# Reading a Nanobody Interface on Ribosomal Protein bS20

Target, small ribosomal subunit protein bS20 from the Bacteroidota/Chlorobiota group: MPQHVSAEKRVRQTARRRARNRFNKVMMRNALKAVNTAATKDELAENIRQATRILDRLATKGLIHKNFAANRKSKMAHKLAAMAA

Binder, the starting nanobody: QVQLQESGGGLVQAGGSLRLSCAASAAPISRYNVGWYRQAPGKERAAAAAATVGGGTSAADSVKGRFTISRDNAKNTVYLQMNSLKPEDTAVYYCAAQLVDDIDNLYWGQGTQVTVSS

Structure prediction before any mutation:
């Protein structure tokens, strides 16, 4: 039955999408953690670049709100500016 | 595209240790965010541990302090060190990888069974 096959395909596609979305949010969380634990200004700057990349991608895909991404980027920019040279 | 093959699963007594390996091929694993996921019978596949390309790591609260993800880029392999194993850790463990710039594609291995007896 085409409907039966389509229903099973939909279940598998939904499960894969949910797993991918959870994976992406875990990666975002890990990237933000790396910013908070950076020991040098160079490390902080690189970690901010990586966190910004994933924040922007997730916001574009609608997995996080654009305001959340903007707020995190603002916080990271202030952290970098406050860090001694 | 990257291909992943898990190994190292098996039967182990509670309190024991096991090290899972995930051999990557067809692409350098150093370019990928990686993770270990597990699926117990009747449950959804859930994250156990994850590592970004930049080195940030995490572990699920239920395994924190017991499981450690690592990678060896020279051997193109990702590891999961599992210590102080409990019967509730029994599951099929999957390696997962995602290219940093391609968040729409998540690649999985075939899985390796871990069974922890009491």
């Amino acid at each position: 039955m085409p409907q039966h096959v389509s229903a099973e395909k939909r279940v598998r596609q939904t499960a894969r999408r949910r797993a991918r979305n959870r994976f992406n949010k875990v990666m975002m969380r890990n990237a933000l953690k790396a910013v908070n634990t950076a020991a040098t200004k160079d490390e902080l700057a690189e970690n901010i670049r990586q966190a910004t990349r994933i924040l922007d991608r997730l916001a574009t895909k609608g997995l996080i709100h654009k305001n959340f991404a903007a707020n995190r980027k603002s916080k990271m920019a202030h952290k970098l500016a406050a860090m001694a040279a | 595209q990257v291909q992943l093959q898990e190994s190292g699963g098996g039967l182990v007594q509670a309190g024991g240790s096991l090290r899972l390996s995930c051999a990557a091929s067809a692409a350098p694993i150093s370019r990928y965010n990686v993770g270990w996921y597990r699926q117990a019978p009747g449950k959804e596949r859930a994250a156990a541990a994850a590592a970004t390309v930049g080195g940030g790591t995490s572990a699920a609260d239920s395994v924190k302090g017991r499981f450690t993800i690592s990678r060896d880029n020279a051997k193109n392999t990702v590891y999961l060190q599992m210590n102080s194993l409990k019967p509730e850790d029994t599951a099929v463990y999957y390696c997962a990888a995602q290219l940093v710039d391609d968040i729409d594609n998540l690649y999985w291995g075939q899985g390796t069974q871990v069974t922890v007896s009491s």

Residues are numbered sequentially along each chain shown, so nanobody numbers may differ from antibody schemes. Structures and outcomes alike are computed; nothing here has been measured in a laboratory.

The target site is helical and draws on two stretches, residues 18 to 34 and 46 to 61. It is rich in arginine and lysine, with a few nonpolar side chains, notably F23, V26 and M27, among them.

In the starting model, the binder's CDR3 does much of the work. Q98 and L106 lie against target F23, and Q98 also hydrogen-bonds to target N24. D101 pairs with target R53, and D104 with target K61. I103 rests among target N24, R57, L58 and K61, while its backbone hydrogen-bonds to N24. In CDR2, T52 touches target M27 and N30, and S58 hydrogen-bonds to N30. From CDR1, N33 reaches F23 and M27. In the framework, Y37 also meets F23, and E44 forms a salt bridge with target R22.

Each round below mutates the running best, which at first is the starting design.

## 1. D104N with L106Y

Q: Both mutations fall in CDR3. D104N replaces an acid with its neutral amide, and L106Y replaces an aliphatic side chain with a larger aromatic one bearing a hydroxyl. What happens to predicted binding?

A: It is sharply reduced, and the running best stays as it is. Before the change, D104 pairs with target K61 and its backbone hydrogen-bonds to R20, while L106 covers R20 and F23. The model finds no trustworthy placement for the double mutant, so its new contacts cannot be read. Losing the negative charge facing K61 probably hurts, but the two mutations arrive together and their shares cannot be separated.

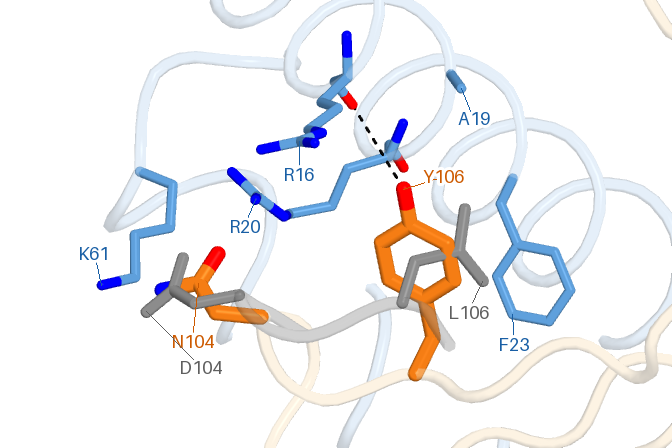
Close-up of D104N and L106Y, old side chains gray and new ones orange, with target residues R16, A19, R20, F23 and K61 in blue. Only one of the repeated predictions is pictured each time, with dashes for its possible hydrogen bonds; only those that persist from model to model count as bonds in the text.

## 2. I103V

Q: I103, in CDR3, becomes valine, which is slightly smaller but still nonpolar. Does the trim matter?

A: Predicted binding is unchanged, near enough, so the mutation is not carried forward. V103 keeps its backbone hydrogen bond to target N24 and its contact with N24, R57 and L58; only the touch on K61 goes. The likely reason is that valine preserves the nonpolar character of the position.

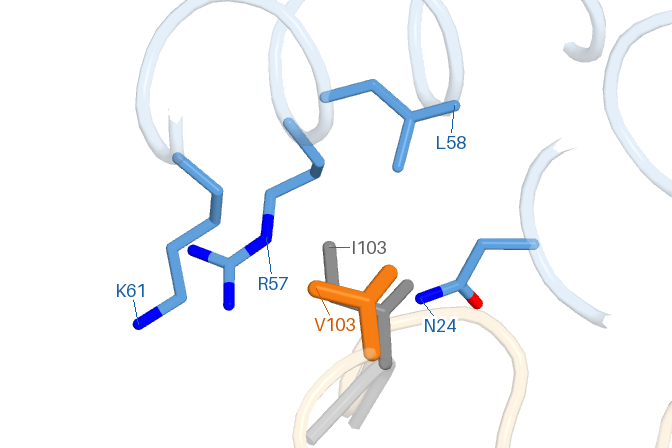
Close-up of I103V with target residues N24, R57, L58 and K61.

## 3. A50L

Q: A50 sits in CDR2, close to target V26, M27 and N30. What does a much larger nonpolar side chain do there?

A: The complex is predicted to be neither stabilized nor destabilized to any real degree, and A50 stays. Alanine makes only light contact, whereas L50 settles against F23 and V26. Y37 also gains contact with target A19, including a hydrogen bond to its backbone. Against that, E44 loses its salt bridge with R22 and S58 its hydrogen bond to N30. These gains and losses may offset one another.

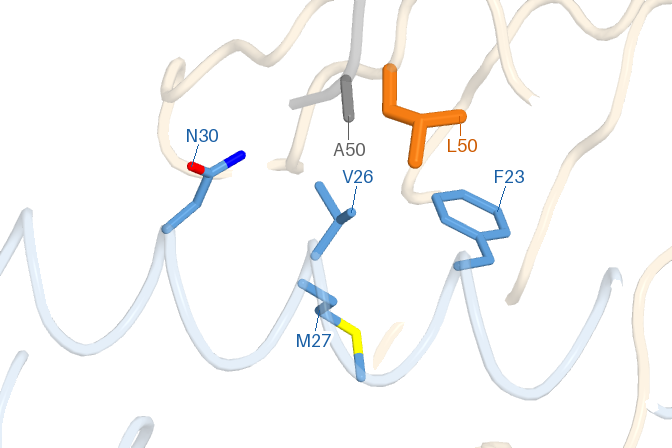
Close-up of A50L with target residues F23, V26, M27 and N30.

## 4. Q98Y

Q: Q98 is a CDR3 residue facing target F23 and N24. How does a tyrosine fare in its place?

A: Badly: the mutation is predicted to destabilize the complex strongly, and the running best keeps Q98. Glutamine lies against F23 and hydrogen-bonds to N24. With tyrosine, the model no longer commits to a binding arrangement, so there are no new contacts to compare. The larger aromatic ring may simply be too big for this spot.

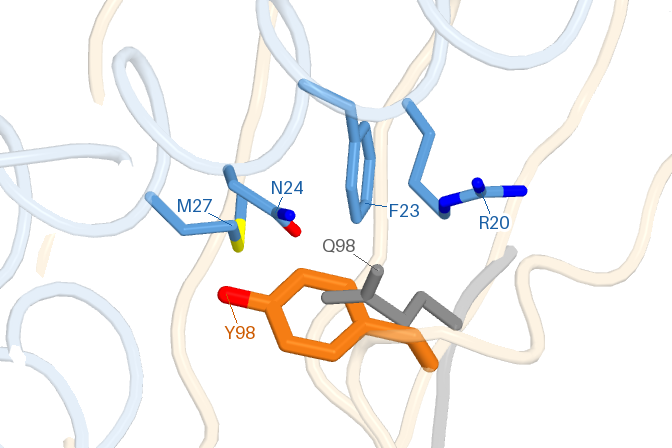
Close-up of Q98Y with target residues R20, F23, N24 and M27.

## 5. V100E

Q: V100, in CDR3, lies near target Q50 and R53. Does an acid help beside that arginine?

A: Predicted binding is essentially unchanged, and V100 is retained. E100 makes the same light contact with Q50 and R53 as valine did, with no salt bridge recorded. Its neighbor D101 meanwhile loses its links to R53 and R57. The contacts do not explain why that loss costs so little.

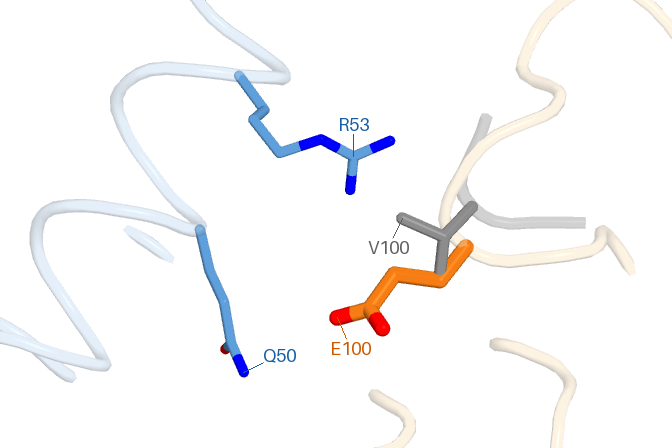
Close-up of V100E with target residues Q50 and R53.

## 6. D104E with L106F

Q: Here the two CDR3 mutations are more conservative in character: D104E keeps the negative charge, and L106F keeps a nonpolar side chain. Is the pair accepted?

A: No. Predicted binding is reduced, plainly though not drastically, and neither mutation is kept. D104 had paired with target K61 and L106 had covered R20 and F23; the mutant's own arrangement is too uncertain to read. Since charge and nonpolar character are both preserved, the added size is a reasonable suspect, though the pair does not show which residue is at fault.

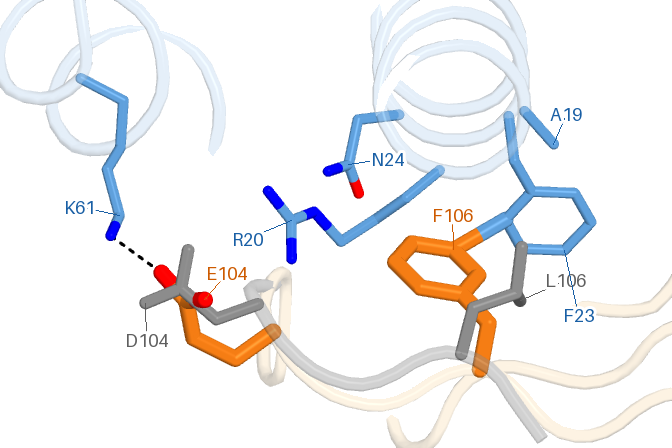
Close-up of D104E and L106F with target residues A19, R20, F23, N24 and K61.

## 7. D102G

Q: D102 sits in CDR3 near target R57. What follows when glycine removes its side chain?

A: A large predicted loss of binding follows, and D102 remains in the running best. Its contact with R57 is slight to begin with, and the glycine version has no reliable modelled placement. Removing a negative charge near an arginine may contribute, but so light a contact hardly accounts for so large a drop.

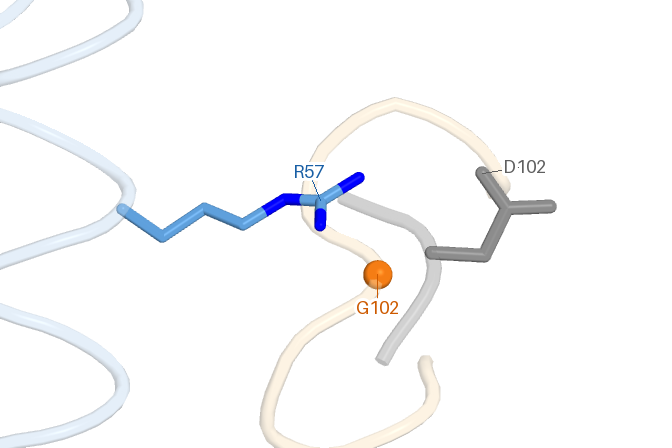
Close-up of D102G with target residue R57.

## 8. V34L

Q: V34 belongs to CDR1, at the edge of target F23 and M27. Does a slightly longer aliphatic side chain change anything?

A: Not noticeably: predicted binding is unchanged, and V34 stays. Both valine and leucine only graze F23 and M27. The two are similar in size and equally nonpolar, which probably explains the tie.

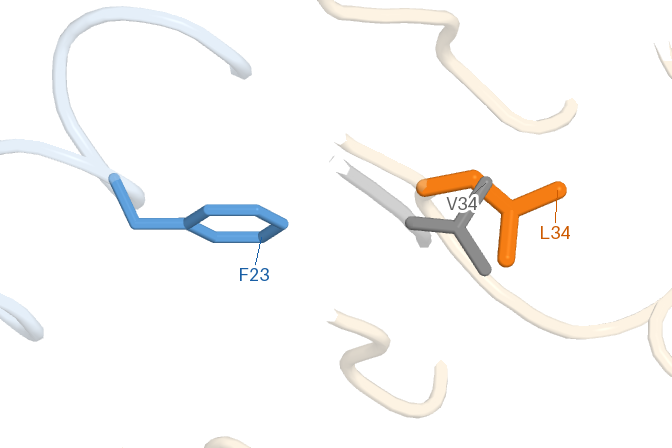
Close-up of V34L with target residue F23.

## 9. L106K

Q: L106 is mutated on its own this time, to lysine. How does a positive charge fare at this CDR3 position?

A: It is predicted to destabilize the complex severely, so L106 is kept. Leucine covers target R20 and F23, while the lysine variant yields no dependable pose. A charged side chain is a poor replacement for nonpolar contact with F23, and its charge also matches that of nearby R20. With no second mutation present, this loss belongs to position 106 alone.

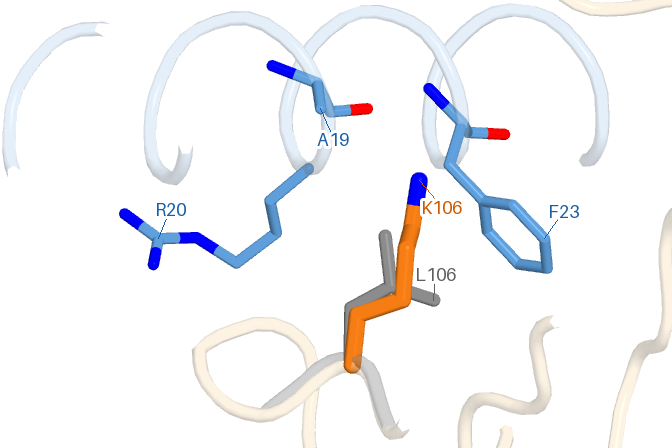
Close-up of L106K, laid onto the earlier design's pose, with target residues A19, R20 and F23.

## 10. A50S

Q: Back at CDR2 position 50, alanine becomes serine, small but polar. Is the hydroxyl useful?

A: It brings no clear benefit: predicted binding is unchanged and alanine stays. S50 forms a hydrogen bond to target N30, where A50 had only brushed V26, M27 and N30. The new bond's value may be offset by the cost of burying a polar group.

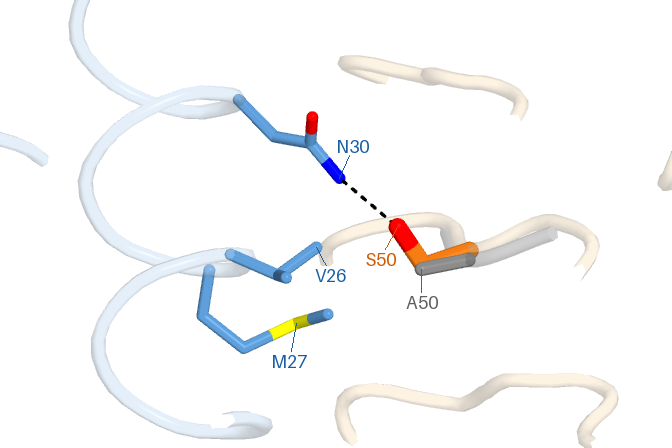
Close-up of A50S with target residues V26, M27 and N30.

## 11. Q98I

Q: Position 98 in CDR3 is tested again, now with isoleucine, which is aliphatic and cannot hydrogen-bond through its side chain. What is the result?

A: Predicted binding is greatly improved, and I98 enters the running best. Isoleucine keeps the contact with target F23 and gives up the hydrogen bond to N24. Around it, A50 now rests on M27, V100 on R53 and L106 on A19, while N33 loses F23 and E44 loses its salt bridge with R22. A nonpolar side chain probably suits F23 better than glutamine does, even at the price of a hydrogen bond.

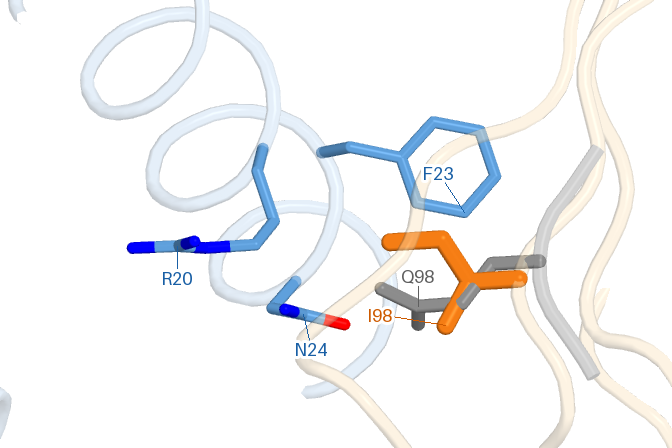
Close-up of Q98I with target residues R20, F23 and N24.

## 12. R31I with I98Q

Q: This round restores glutamine at 98 and also changes R31, a CDR1 residue with no steady target contact, to isoleucine. How does the pair compare with the I98 design?

A: Much worse: predicted binding drops sharply and neither mutation is retained. Q98 recovers its hydrogen bond to target N24 and N33 returns to F23, but A50 loses M27, and D101 and D104 lose links to R57 and R20. The drop agrees with the earlier gain from Q98I. R31I may add to it, but its share is not isolated.

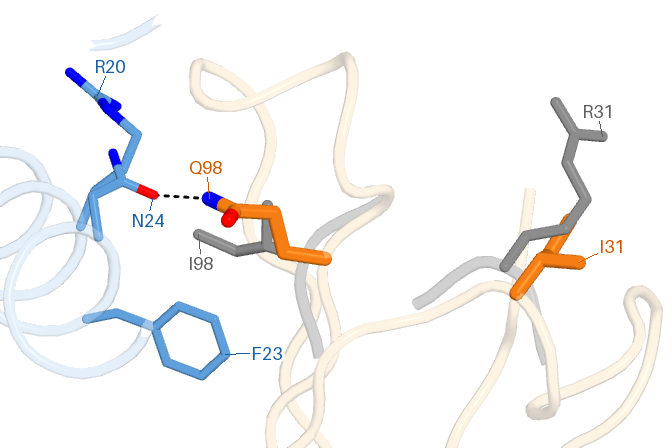
Close-up of R31I and I98Q with target residues R20, F23 and N24.

## 13. T52L

Q: T52, in CDR2, faces target M27 and N30. What does a larger, fully nonpolar leucine do in the I98 background?

A: Alone, it is predicted to destabilize the complex markedly, so T52 stays. Yet L52 keeps the contacts with M27 and N30 and adds one with A31. The contacts do not explain the loss.

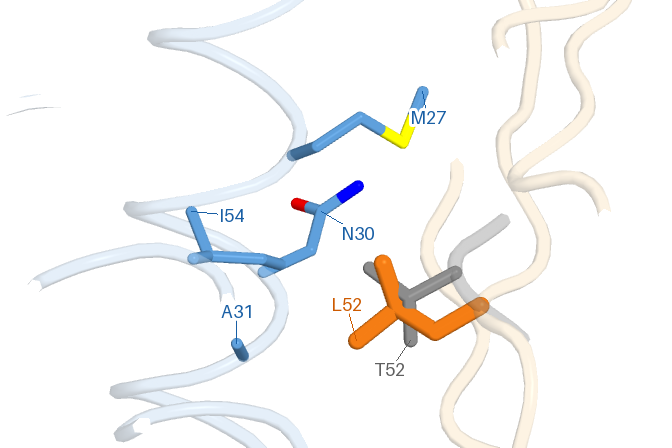
Close-up of T52L with target residues M27, N30, A31 and I54.

## 14. S58F

Q: S58 is a small polar CDR2 residue beside target N30. Can phenylalanine take its place?

A: Apparently not; predicted binding is sharply reduced and serine is kept. The hydrogen bond to N30 gives way to contact with V26 and N30. The large aromatic ring is probably too bulky here, despite the surface it gains.

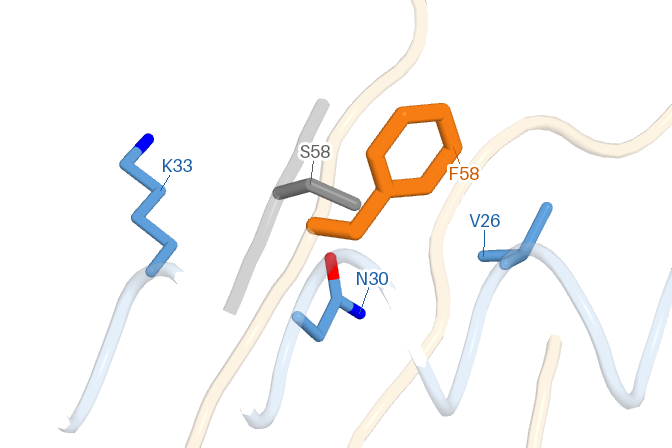
Close-up of S58F with target residues V26, N30 and K33.

## 15. T52L with S58G

Q: T52L returns, this time joined by S58G, which strips the neighboring CDR2 position of its side chain. Does the combination behave like T52L alone?

A: It does not: predicted binding is improved, and both mutations join I98 in the running best. L52 again covers target M27, N30 and A31, while G58 merely grazes N30. Nearby, A47 reaches V26, A50 rests on N30, and E44 pairs with R22. Glycine may free room for the larger leucine, but S58G is never tested alone, so the gain belongs to the pair.

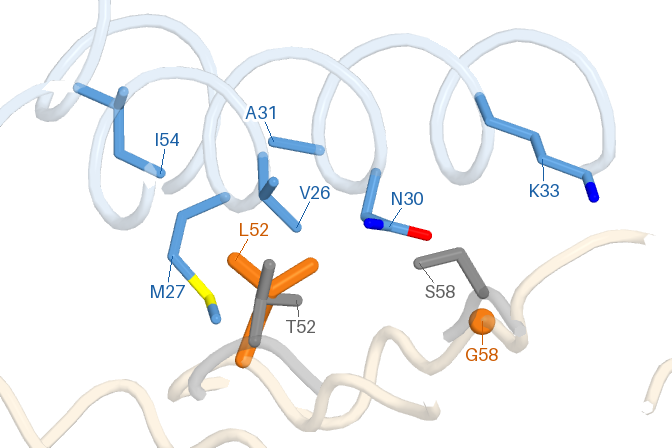
Close-up of T52L and S58G with target residues V26, M27, N30, A31, K33 and I54.

## 16. D101E

Q: D101, in CDR3, pairs with target R53. Does the longer acid do as well?

A: About equally well: predicted binding is unchanged, and D101 stays. E101 loses the salt bridge and only skims R57. Both residues are negatively charged, and general attraction to this basic surface may be enough at this position.

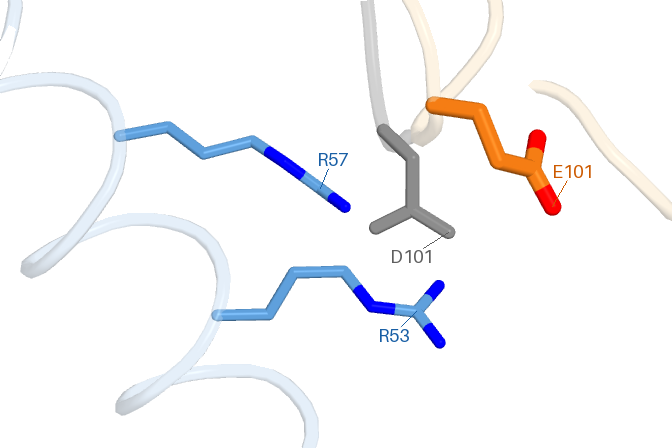
Close-up of D101E with target residues R53 and R57.

## 17. I103E with L106E

Q: Two nonpolar CDR3 residues become acids on a target rich in positive charge. Does the added charge pay?

A: No, predicted binding falls steeply and both originals remain. I103 had rested on target N24, R57 and K61, and L106 on A19, R20 and F23; the mutant has no pose worth interpreting. Lost nonpolar contact probably outweighs any attraction to the basic residues, though the two shares cannot be divided.

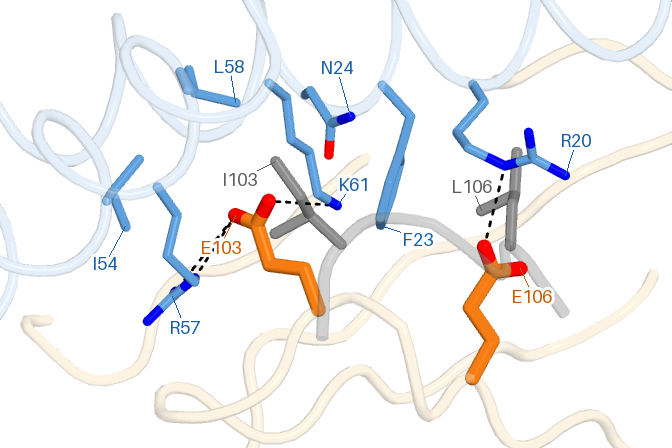
Close-up of I103E and L106E with target residues R20, F23, N24, I54, R57, L58 and K61.

## 18. V34G

Q: CDR1 position 34 loses its side chain altogether. Is so lightly touching a residue dispensable?

A: The prediction says otherwise: the complex is strongly destabilized, and V34 is kept. G34 still grazes target F23 and M27, and E44 loses its salt bridge with R22. That lost bridge is a weak explanation, since Q98I loses it too and improves. The missing nonpolar bulk is a likelier cause.

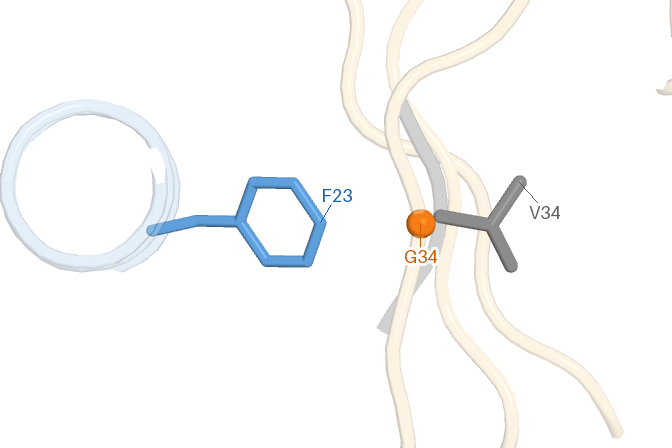
Close-up of V34G with target residue F23.

## The final design

The overall best is the design from round 15, carrying Q98I, T52L and S58G. Its predicted binding is far better than that of the starting nanobody, and its modelled interface is confident.

Final nanobody: QVQLQESGGGLVQAGGSLRLSCAASAAPISRYNVGWYRQAPGKERAAAAAALVGGGTGAADSVKGRFTISRDNAKNTVYLQMNSLKPEDTAVYYCAAILVDDIDNLYWGQGTQVTVSS

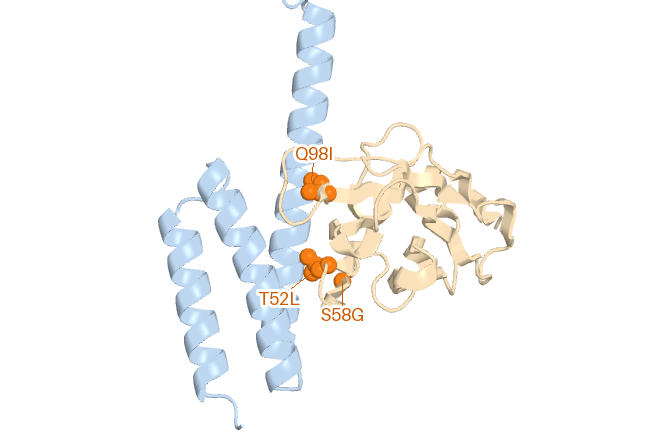
The whole final complex, target pale blue and binder pale orange, with the side chains that differ from the start shown as orange spheres.

## What this target wants from a binder

The predictions favor a nonpolar center built around target F23. Binder position 98 wants an aliphatic side chain: isoleucine far outperforms glutamine, and tyrosine fails. Leucine is the best choice seen at 106. Lysine fails there alone, while tyrosine, phenylalanine and glutamate fail only in company, so their individual costs remain open. Position 103 accepts isoleucine or valine; its glutamate was tried only alongside L106E. Position 34 needs nonpolar bulk, with valine and leucine equivalent and glycine poor.

Around target M27 and N30, the CDR2 positions depend on one another. Leucine at 52 is favored with glycine at 58, but not with serine there. Phenylalanine at 58 is best avoided. Position 50 is forgiving, since alanine, serine and leucine perform alike.

Acids suit the basic rim, but not interchangeably. Aspartate at 104 faces target K61 and is worth keeping, although its replacements were never tested alone. Aspartate at 102 matters more than its slight contact suggests. At 101, aspartate and glutamate are equivalent, so a visible salt bridge is no guarantee of a predicted gain. The broader lesson is to protect the nonpolar contacts first, add charge at the edges, and judge neighboring mutations together.